# Minibinder substitutions against a RelE/ParE family toxin

The target is a type II toxin-antitoxin system RelE/ParE family toxin from Gammaproteobacteria: MPKVIWTRYALRQRDKIDSRYQKAISEKVNELKNWPDVHLDSTKLKGSDSHFRVRVGKYRIIFEVQKGEPVVIEIQEVLRRTDQTYSKH

The starting design is a 94-residue minibinder: SEEEEKELKRKKKILKKLAKKYGKDVLEGKLKPKDLAKIIAKELNLEIKYVIPWKEPDDDYLFIRIKFSDGSVVRLLKVKKDGKLEYVIRAAIR

Modelled complex:
Amino acid sequence: MPKVIWTRYALRQRDKIDSRYQKAISEKVNELKNWPDVHLDSTKLKGSDSHFRVRVGKYRIIFEVQKGEPVVIEIQEVLRRTDQTYSKH
Amino acid sequence: SEEEEKELKRKKKILKKLAKKYGKDVLEGKLKPKDLAKIIAKELNLEIKYVIPWKEPDDDYLFIRIKFSDGSVVRLLKVKKDGKLEYVIRAAIR
């Protein structure tokens, strides 16, 4: 069974998130316990075979999959996506 | 041990110094992420585990994470928030 851990920074980022989204983020992270047998909107990050981004509404969760026994999934970032209109300025 | 703790403290200090010295240049595109990784690897006699440059498709986020053989991590983030650029430059071991 994969073990999910959080970096100190990712925990702080999650704890500062609007409460409307904290539950959704926690639920998505819990789904990672089924890695790789998960139905996630995830994308492998360029430059690493072990780093992924998953979308949860306006948020992005970046995690690393560390091979081993057990496999460890480390949550490294929880970042808010800026709206497309706002971000183009 | 005392010796291990002293060496870790020394490494952490140097790691933070180098990340602070060069991190903004990396976030501004004046220095490549891999070149910062090489500077640190050389100074601390480490191997580079990975260098992850990630950019949000709409240019709002630039995320760079560098990990070394001793568990050291440099974390660089450029984000636009309320019309302002914010830079996060953090370095830690473990």

The site centers on target strands bearing hydrophobic I62 and L79 among polar H51, R53, R60, Q76 and E77. Target loops at L45–S48 and R81–D83 and helical Y9 border it. All structures and binding outcomes here are computed, not measured.

## Variant 1

Binder K81→E reverses a charge on the third strand, where the lysine has no steady target contact. Once it is introduced, the predicted interaction weakens. No reliable pose emerges, and the contacts do not explain why.

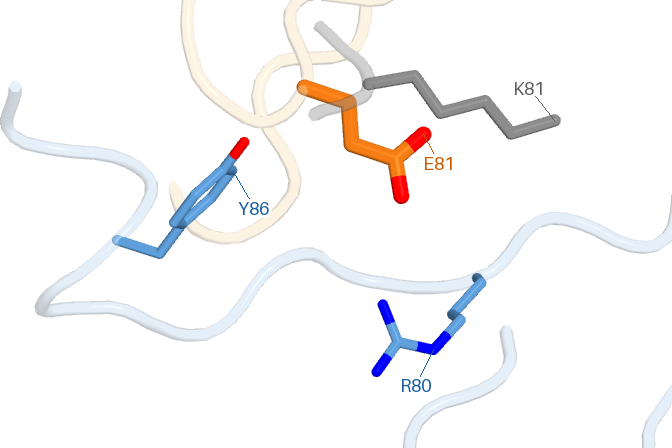
Binder K81→E near target R80 and Y86, with the old side chain gray, the new one orange and target residues blue. Dashes in these pictures mark polar contacts in a single prediction; only those that persist from model to model count as bonds in the text.

## Variant 2

Binder Y50→R replaces a first-strand tyrosine that packs against and hydrogen-bonds to target H51, while F63→W enlarges a second-strand ring lying on target I62 and E77. Together they lower predicted affinity. The binder's placement becomes uncertain, and the two effects cannot be separated here.

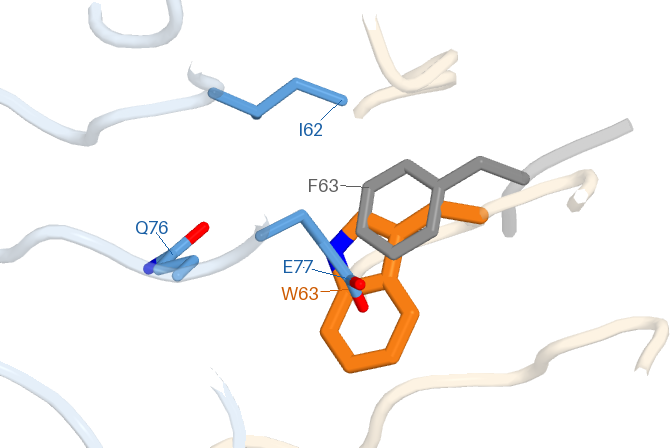
Binder F63→W with target I62, Q76 and E77.

## Variant 3

Binder W54→I shrinks a first-strand residue touching target L45, R53, I62 and L79, and D58→S removes a loop carboxylate paired with target R81. This variant is predicted to underperform the working design. It finds no dependable pose, and lost packing or lost charge pairing could be responsible.

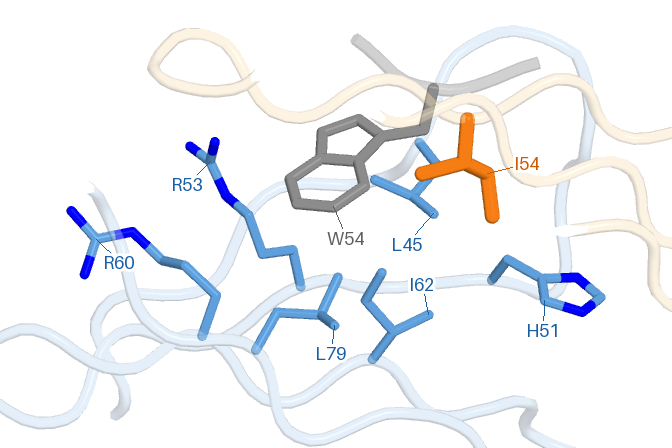
Binder W54→I with target L45, R53, I62 and L79.

## Variant 4

Binder F63→W now appears alone, at the position facing target I62 and E77. When it is modeled, the complex is destabilized. No clear binding mode remains, suggesting that the indole is too bulky for the space phenylalanine fills.

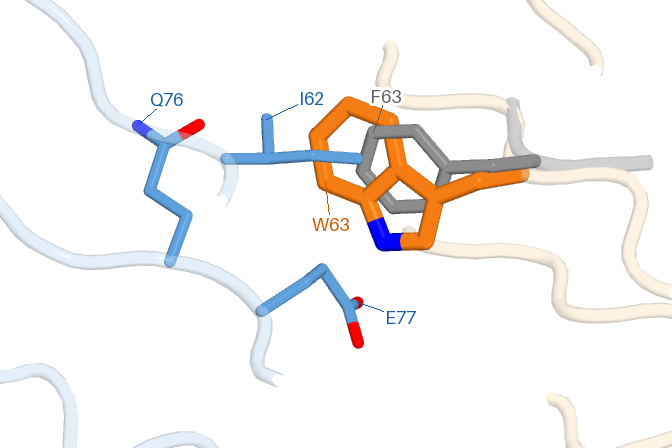
Binder F63→W beside target I62, Q76 and E77.

## Variant 5

Binder Y61→N replaces a second-strand ring that rests on target L79 and hydrogen-bonds to the target R80 backbone. It comes with D82→V, in a loop without steady target contact. The predicted verdict is worse. The pose is unresolved, plausibly through loss of the ring, although neither substitution is isolated.

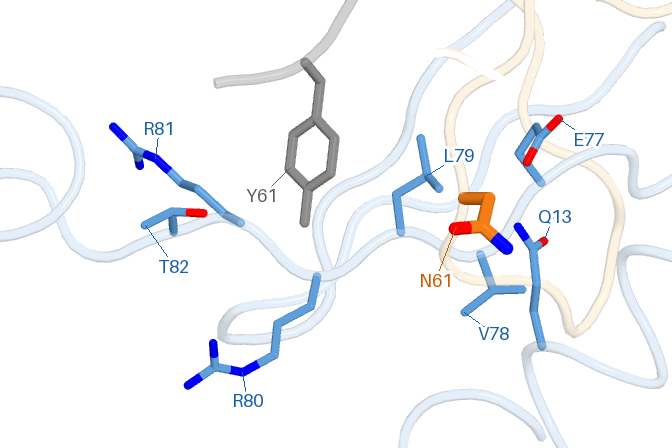
Binder Y61→N with target L79, R80 and R81.

## Variant 6

Binder D82→W puts a large aromatic at that same noncontacting loop position. With it in place, the modeled interaction weakens. The binder cannot be placed with confidence, and no lost contact accounts for this.

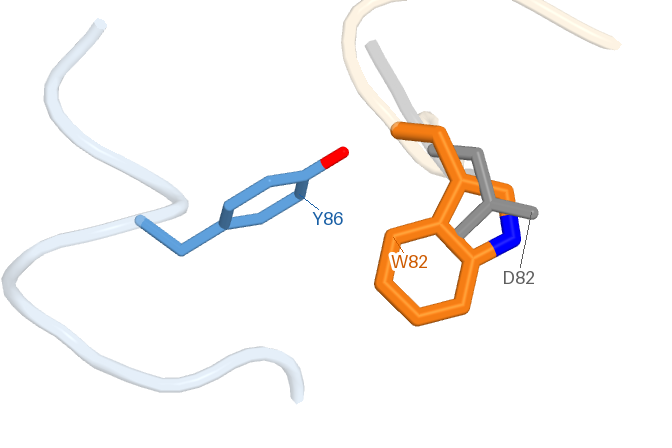
Binder D82→W near target Y86.

## Variant 7

Binder I52→W enlarges a first-strand residue touching target L45, S48 and H51. On the second strand, R65→V removes a salt bridge to target E74 and a hydrogen bond to target Q76. The pair reduces predicted affinity. No trustworthy pose results, perhaps from crowding, lost polar contacts or both.

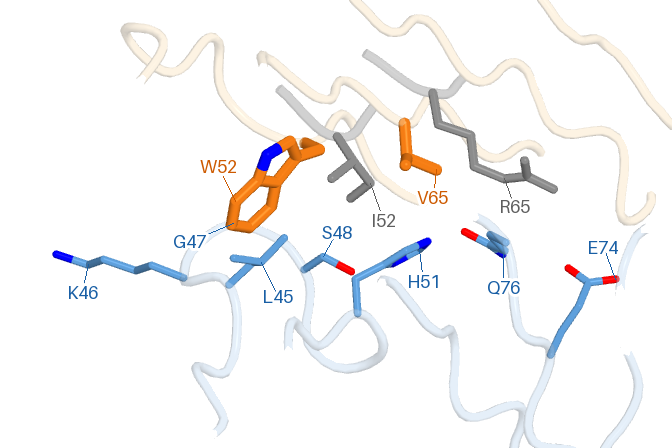
Binder I52→W and R65→V with target L45, S48, H51, E74 and Q76.

## Variant 8

Binder W54→L places a smaller hydrophobe against target L45, R53, I62 and L79. The variant falls behind the working design in predicted binding. Its pose is undetermined, possibly because a short, branched side chain cannot span this patch.

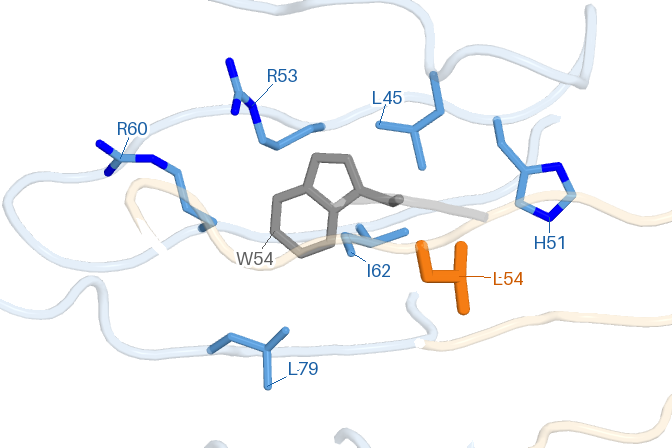
Binder W54→L with target L45, R53, I62 and L79.

## Variant 9

Binder D60→S neutralizes a loop residue that only grazes target D83. In the model, the complex loses stability. No convincing arrangement is found, which so marginal a contact does not explain.

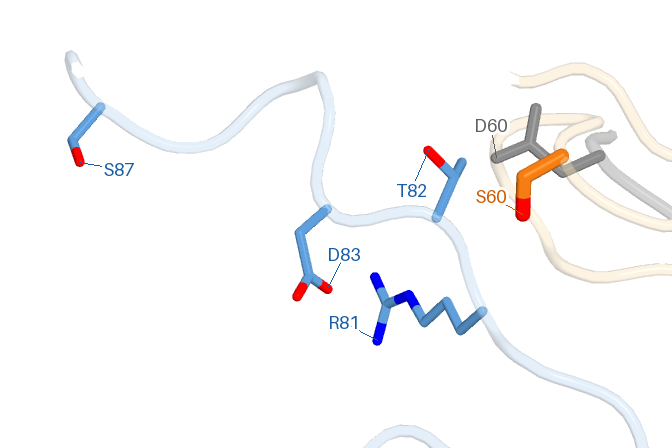
Binder D60→S near target R81, T82 and D83.

## Variant 10

Binder P53→E alters a first-strand residue that brushes target K46, and K80→A trims a third-strand residue that brushes target T82. The prediction comes out better, and this becomes the working design.

The pose shifts, and binder E53 forms a backbone-to-backbone hydrogen bond with target K46, while binder A80 only skims target T82 and D83. Binder F63 takes over packing on target L79 from binder L77, and binder R65 gains a salt bridge to target E77. Replacing proline frees a backbone NH and may ease strand-like pairing, but the credit belongs to both substitutions jointly.

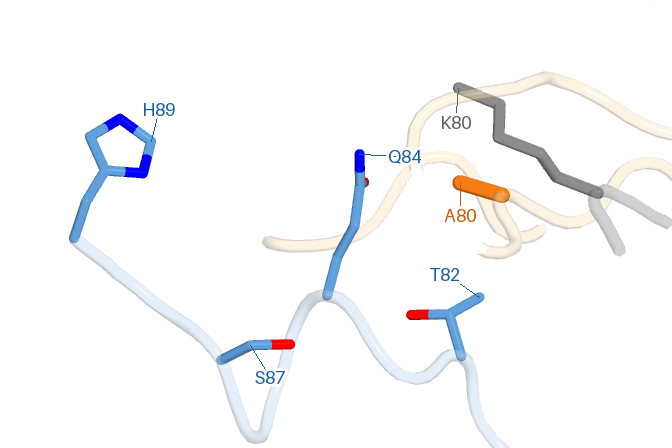
Binder K80→A near target T82, Q84 and S87.

## Variant 11

Binder I52→Y introduces a ring where isoleucine now touches target S48 and H51. Once it is made, the predicted interaction weakens. The tyrosine keeps target H51 and reaches L45 and I62 but leaves S48. Wider contact does not help, perhaps because the ring fits less well than a compact side chain.

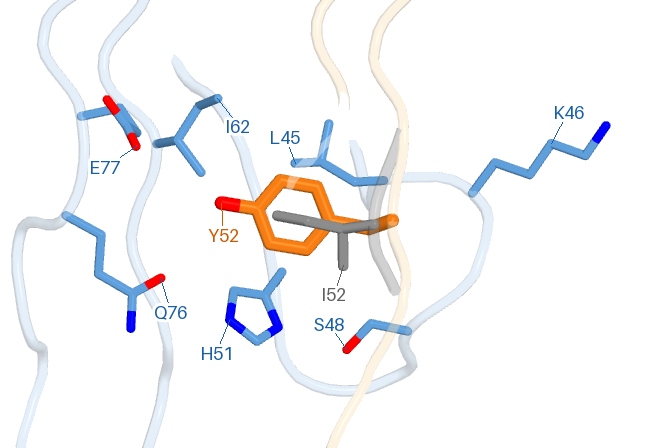
Binder I52→Y with target L45, S48, H51 and I62.

## Variant 12

Binder W54→M replaces an indole that now lies on target R53, R60 and L79. The substitution raises predicted affinity by a large margin and is carried forward.

Methionine retains target R53 and R60 and trades L79 for L45 and I62. Binder Y61 gains packing on target R81, while binder E56 loses its salt bridge to target R53. A long, flexible, unbranched chain probably settles among the hydrophobes and arginine stems better than rigid tryptophan or the branched residues tried on the starting design.

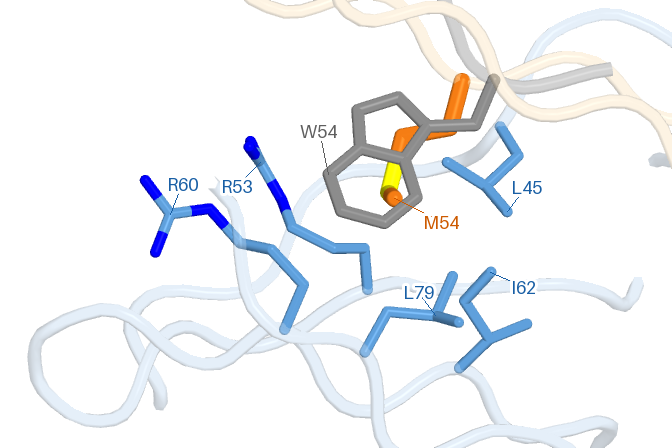
Binder W54→M with target L45, R53, R60, I62 and L79.

## Variant 13

Binder Y50→I removes a ring that packs on target H51 and now hydrogen-bonds to target Q76, and P57→Q changes a loop residue barely reaching target R81. This variant is expected to bind less well than the working design. Binder I50 touches only target S48, and binder Q57 makes no steady contact. Losing the tyrosine's contacts may matter, as may loosening the loop.

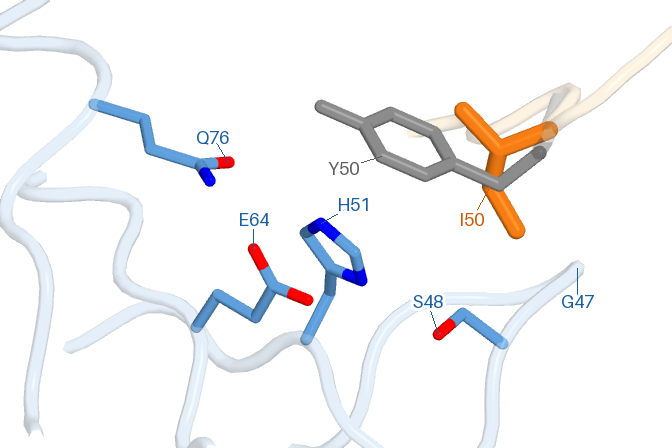
Binder Y50→I with target S48, H51 and Q76.

## Variant 14

Binder K55→D reverses a first-strand charge with no steady target partner. When it is modeled, the complex is about as stable as before, and the working design stays. The aspartate also lacks a partner. Binder E56 regains its salt bridge to target R53 and binder D59 packs on target R81, without evident benefit.

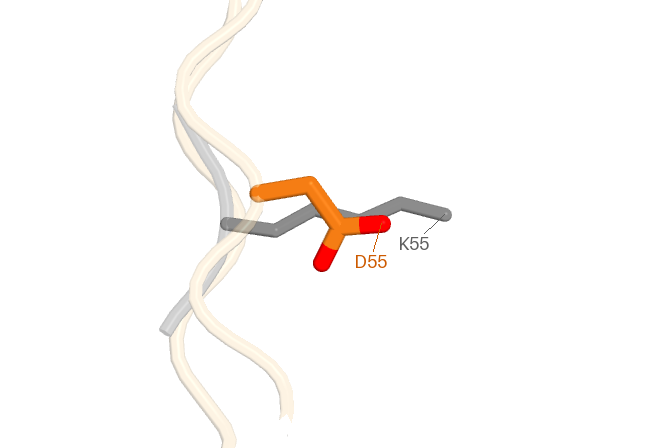
Binder K55→D, with no target residue close enough to draw.

## Variant 15

Binder K78→R conserves a third-strand charge that has no lasting target contact. The predicted result is essentially no difference, and the substitution is not kept. Arginine likewise stays clear of the target, which probably explains the tolerance.

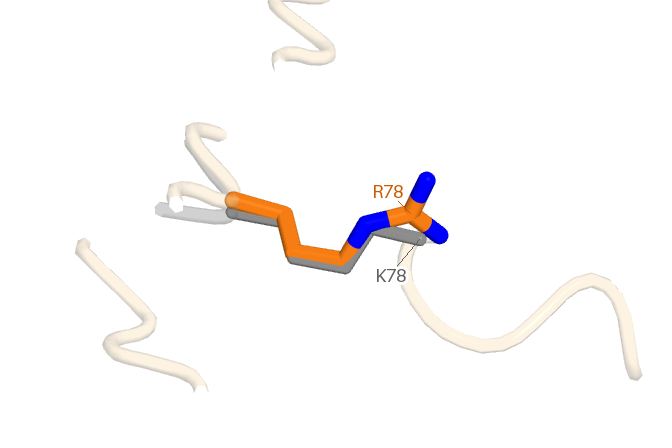
Binder K78→R, with no target residue within drawing range.

## Variant 16

Binder Y50→F keeps the ring on target H51 but deletes the hydroxyl available to target Q76. On the same strand, E56→N removes a carboxylate that bridges target R60 and R81. With both introduced, the predicted interaction weakens sharply. No credible pose survives. Losing the charge between two arginines is a plausible cause, but the hydroxyl may also contribute.

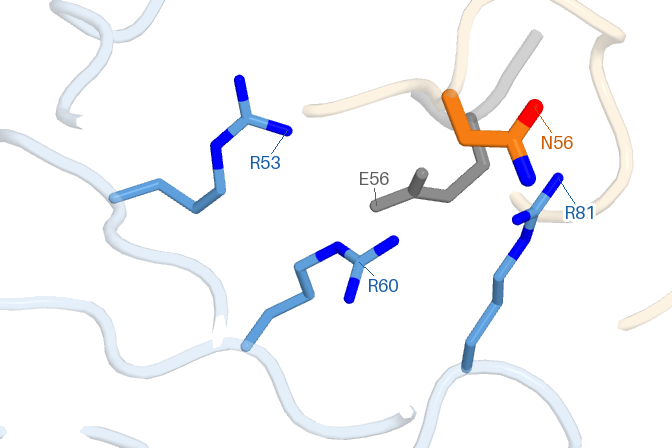
Binder E56→N with target R53, R60 and R81.

## Variant 17

Binder I52→Q makes a residue packed against target H51 polar. It lowers predicted affinity greatly. The binder has no well-defined placement, and together with the tyrosine result this suggests a need for a compact, nonpolar side chain.

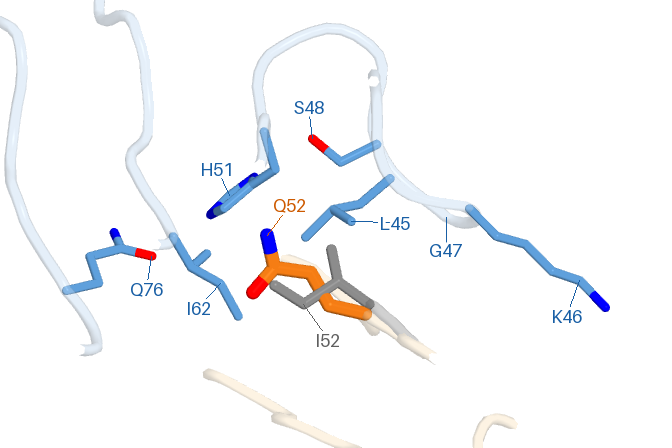
Binder I52→Q with target L45, S48 and H51.

## Variant 18

Binder E53→P and M54→W restore two starting residues. The glutamate's backbone bonds to target K46, and the methionine touches target L45, R53, R60 and I62. The variant trails the working design by far in predicted binding.

The pose shifts, binder P53 makes no steady contact, and binder W54 misses target R60. Binder Y50, F63 and R65 lose contacts with target Q76, L79 and E77, respectively, and a few gains elsewhere do not compensate. This supports the value of E53 and M54 as a pair without apportioning it.

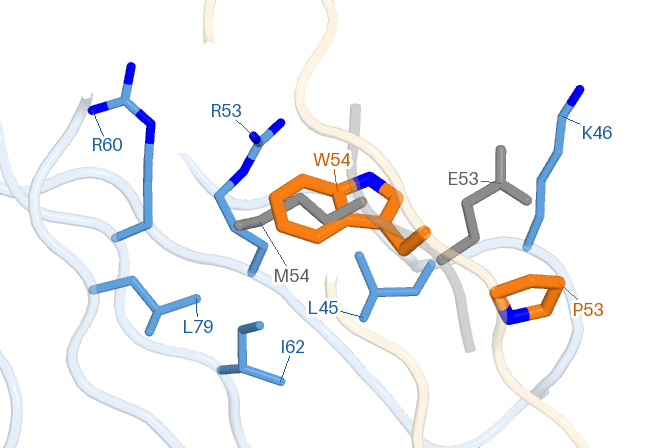
Binder E53→P and M54→W with target L45, K46, R53, R60 and I62.

## Variant 19

Binder Y61→F removes the hydroxyl from a ring now packed on target R80 and R81. When it is modeled, the complex is stabilized, and the substitution is kept. Phenylalanine retains target R81 and exchanges R80 for L79. With its earlier hydrogen bond already gone, the hydroxyl may be dispensable, leaving a nonpolar ring better suited to the leucine.

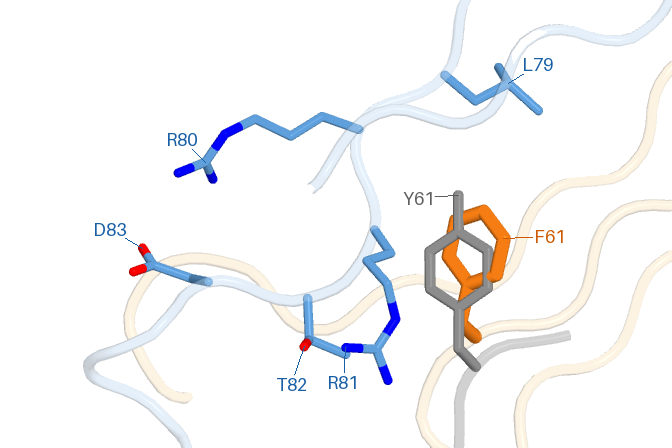
Binder Y61→F with target L79, R80 and R81.

## Final design

The best design carries P53→E, W54→M, Y61→F and K80→A. It has a confidently modeled interface and is predicted to bind far better than the start.

Its sequence is: SEEEEKELKRKKKILKKLAKKYGKDVLEGKLKPKDLAKIIAKELNLEIKYVIEMKEPDDDFLFIRIKFSDGSVVRLLKVAKDGKLEYVIRAAIR

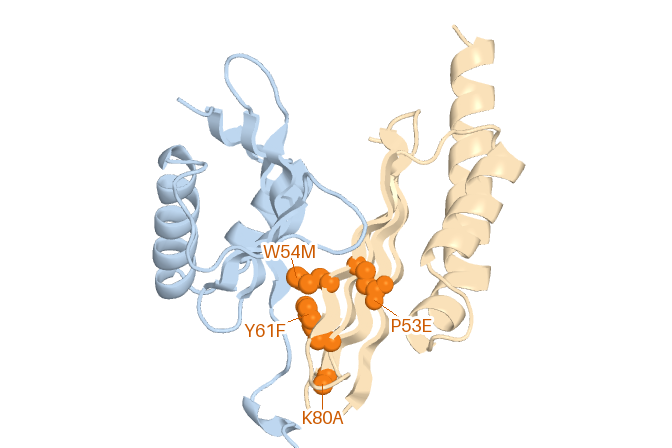
The final complex, with the target pale blue, the binder pale orange and side chains that differ from the start as orange spheres.

## What the target wants

The predictions favor a closely fitted hydrophobic center. Flexible methionine at binder position 54 covers target L45, R53, R60 and I62, and phenylalanines at binder 61 and 63 share target L79. Compact binder I52 and aromatic Y50 meet target H51, while a non-proline residue at binder 53 appears to suit backbone pairing with target K46.

Complementary charges surround this center in the model. Binder E56 pairs with target R60 and R81, and binder D58 with target R81. Binder R65 and R75 both pair with target E77 and also touch target Q76 and Y9, respectively. None of these charges is tested alone.

The predictions disfavor tryptophan at binder 54 or 63, branched residues at 54, and bulky or polar residues at 52. Little direct contact is no guarantee of tolerance: the substitutions at binder 55 and 78 are about neutral, but those at 60, 81 and 82 weaken the starting design's predicted binding.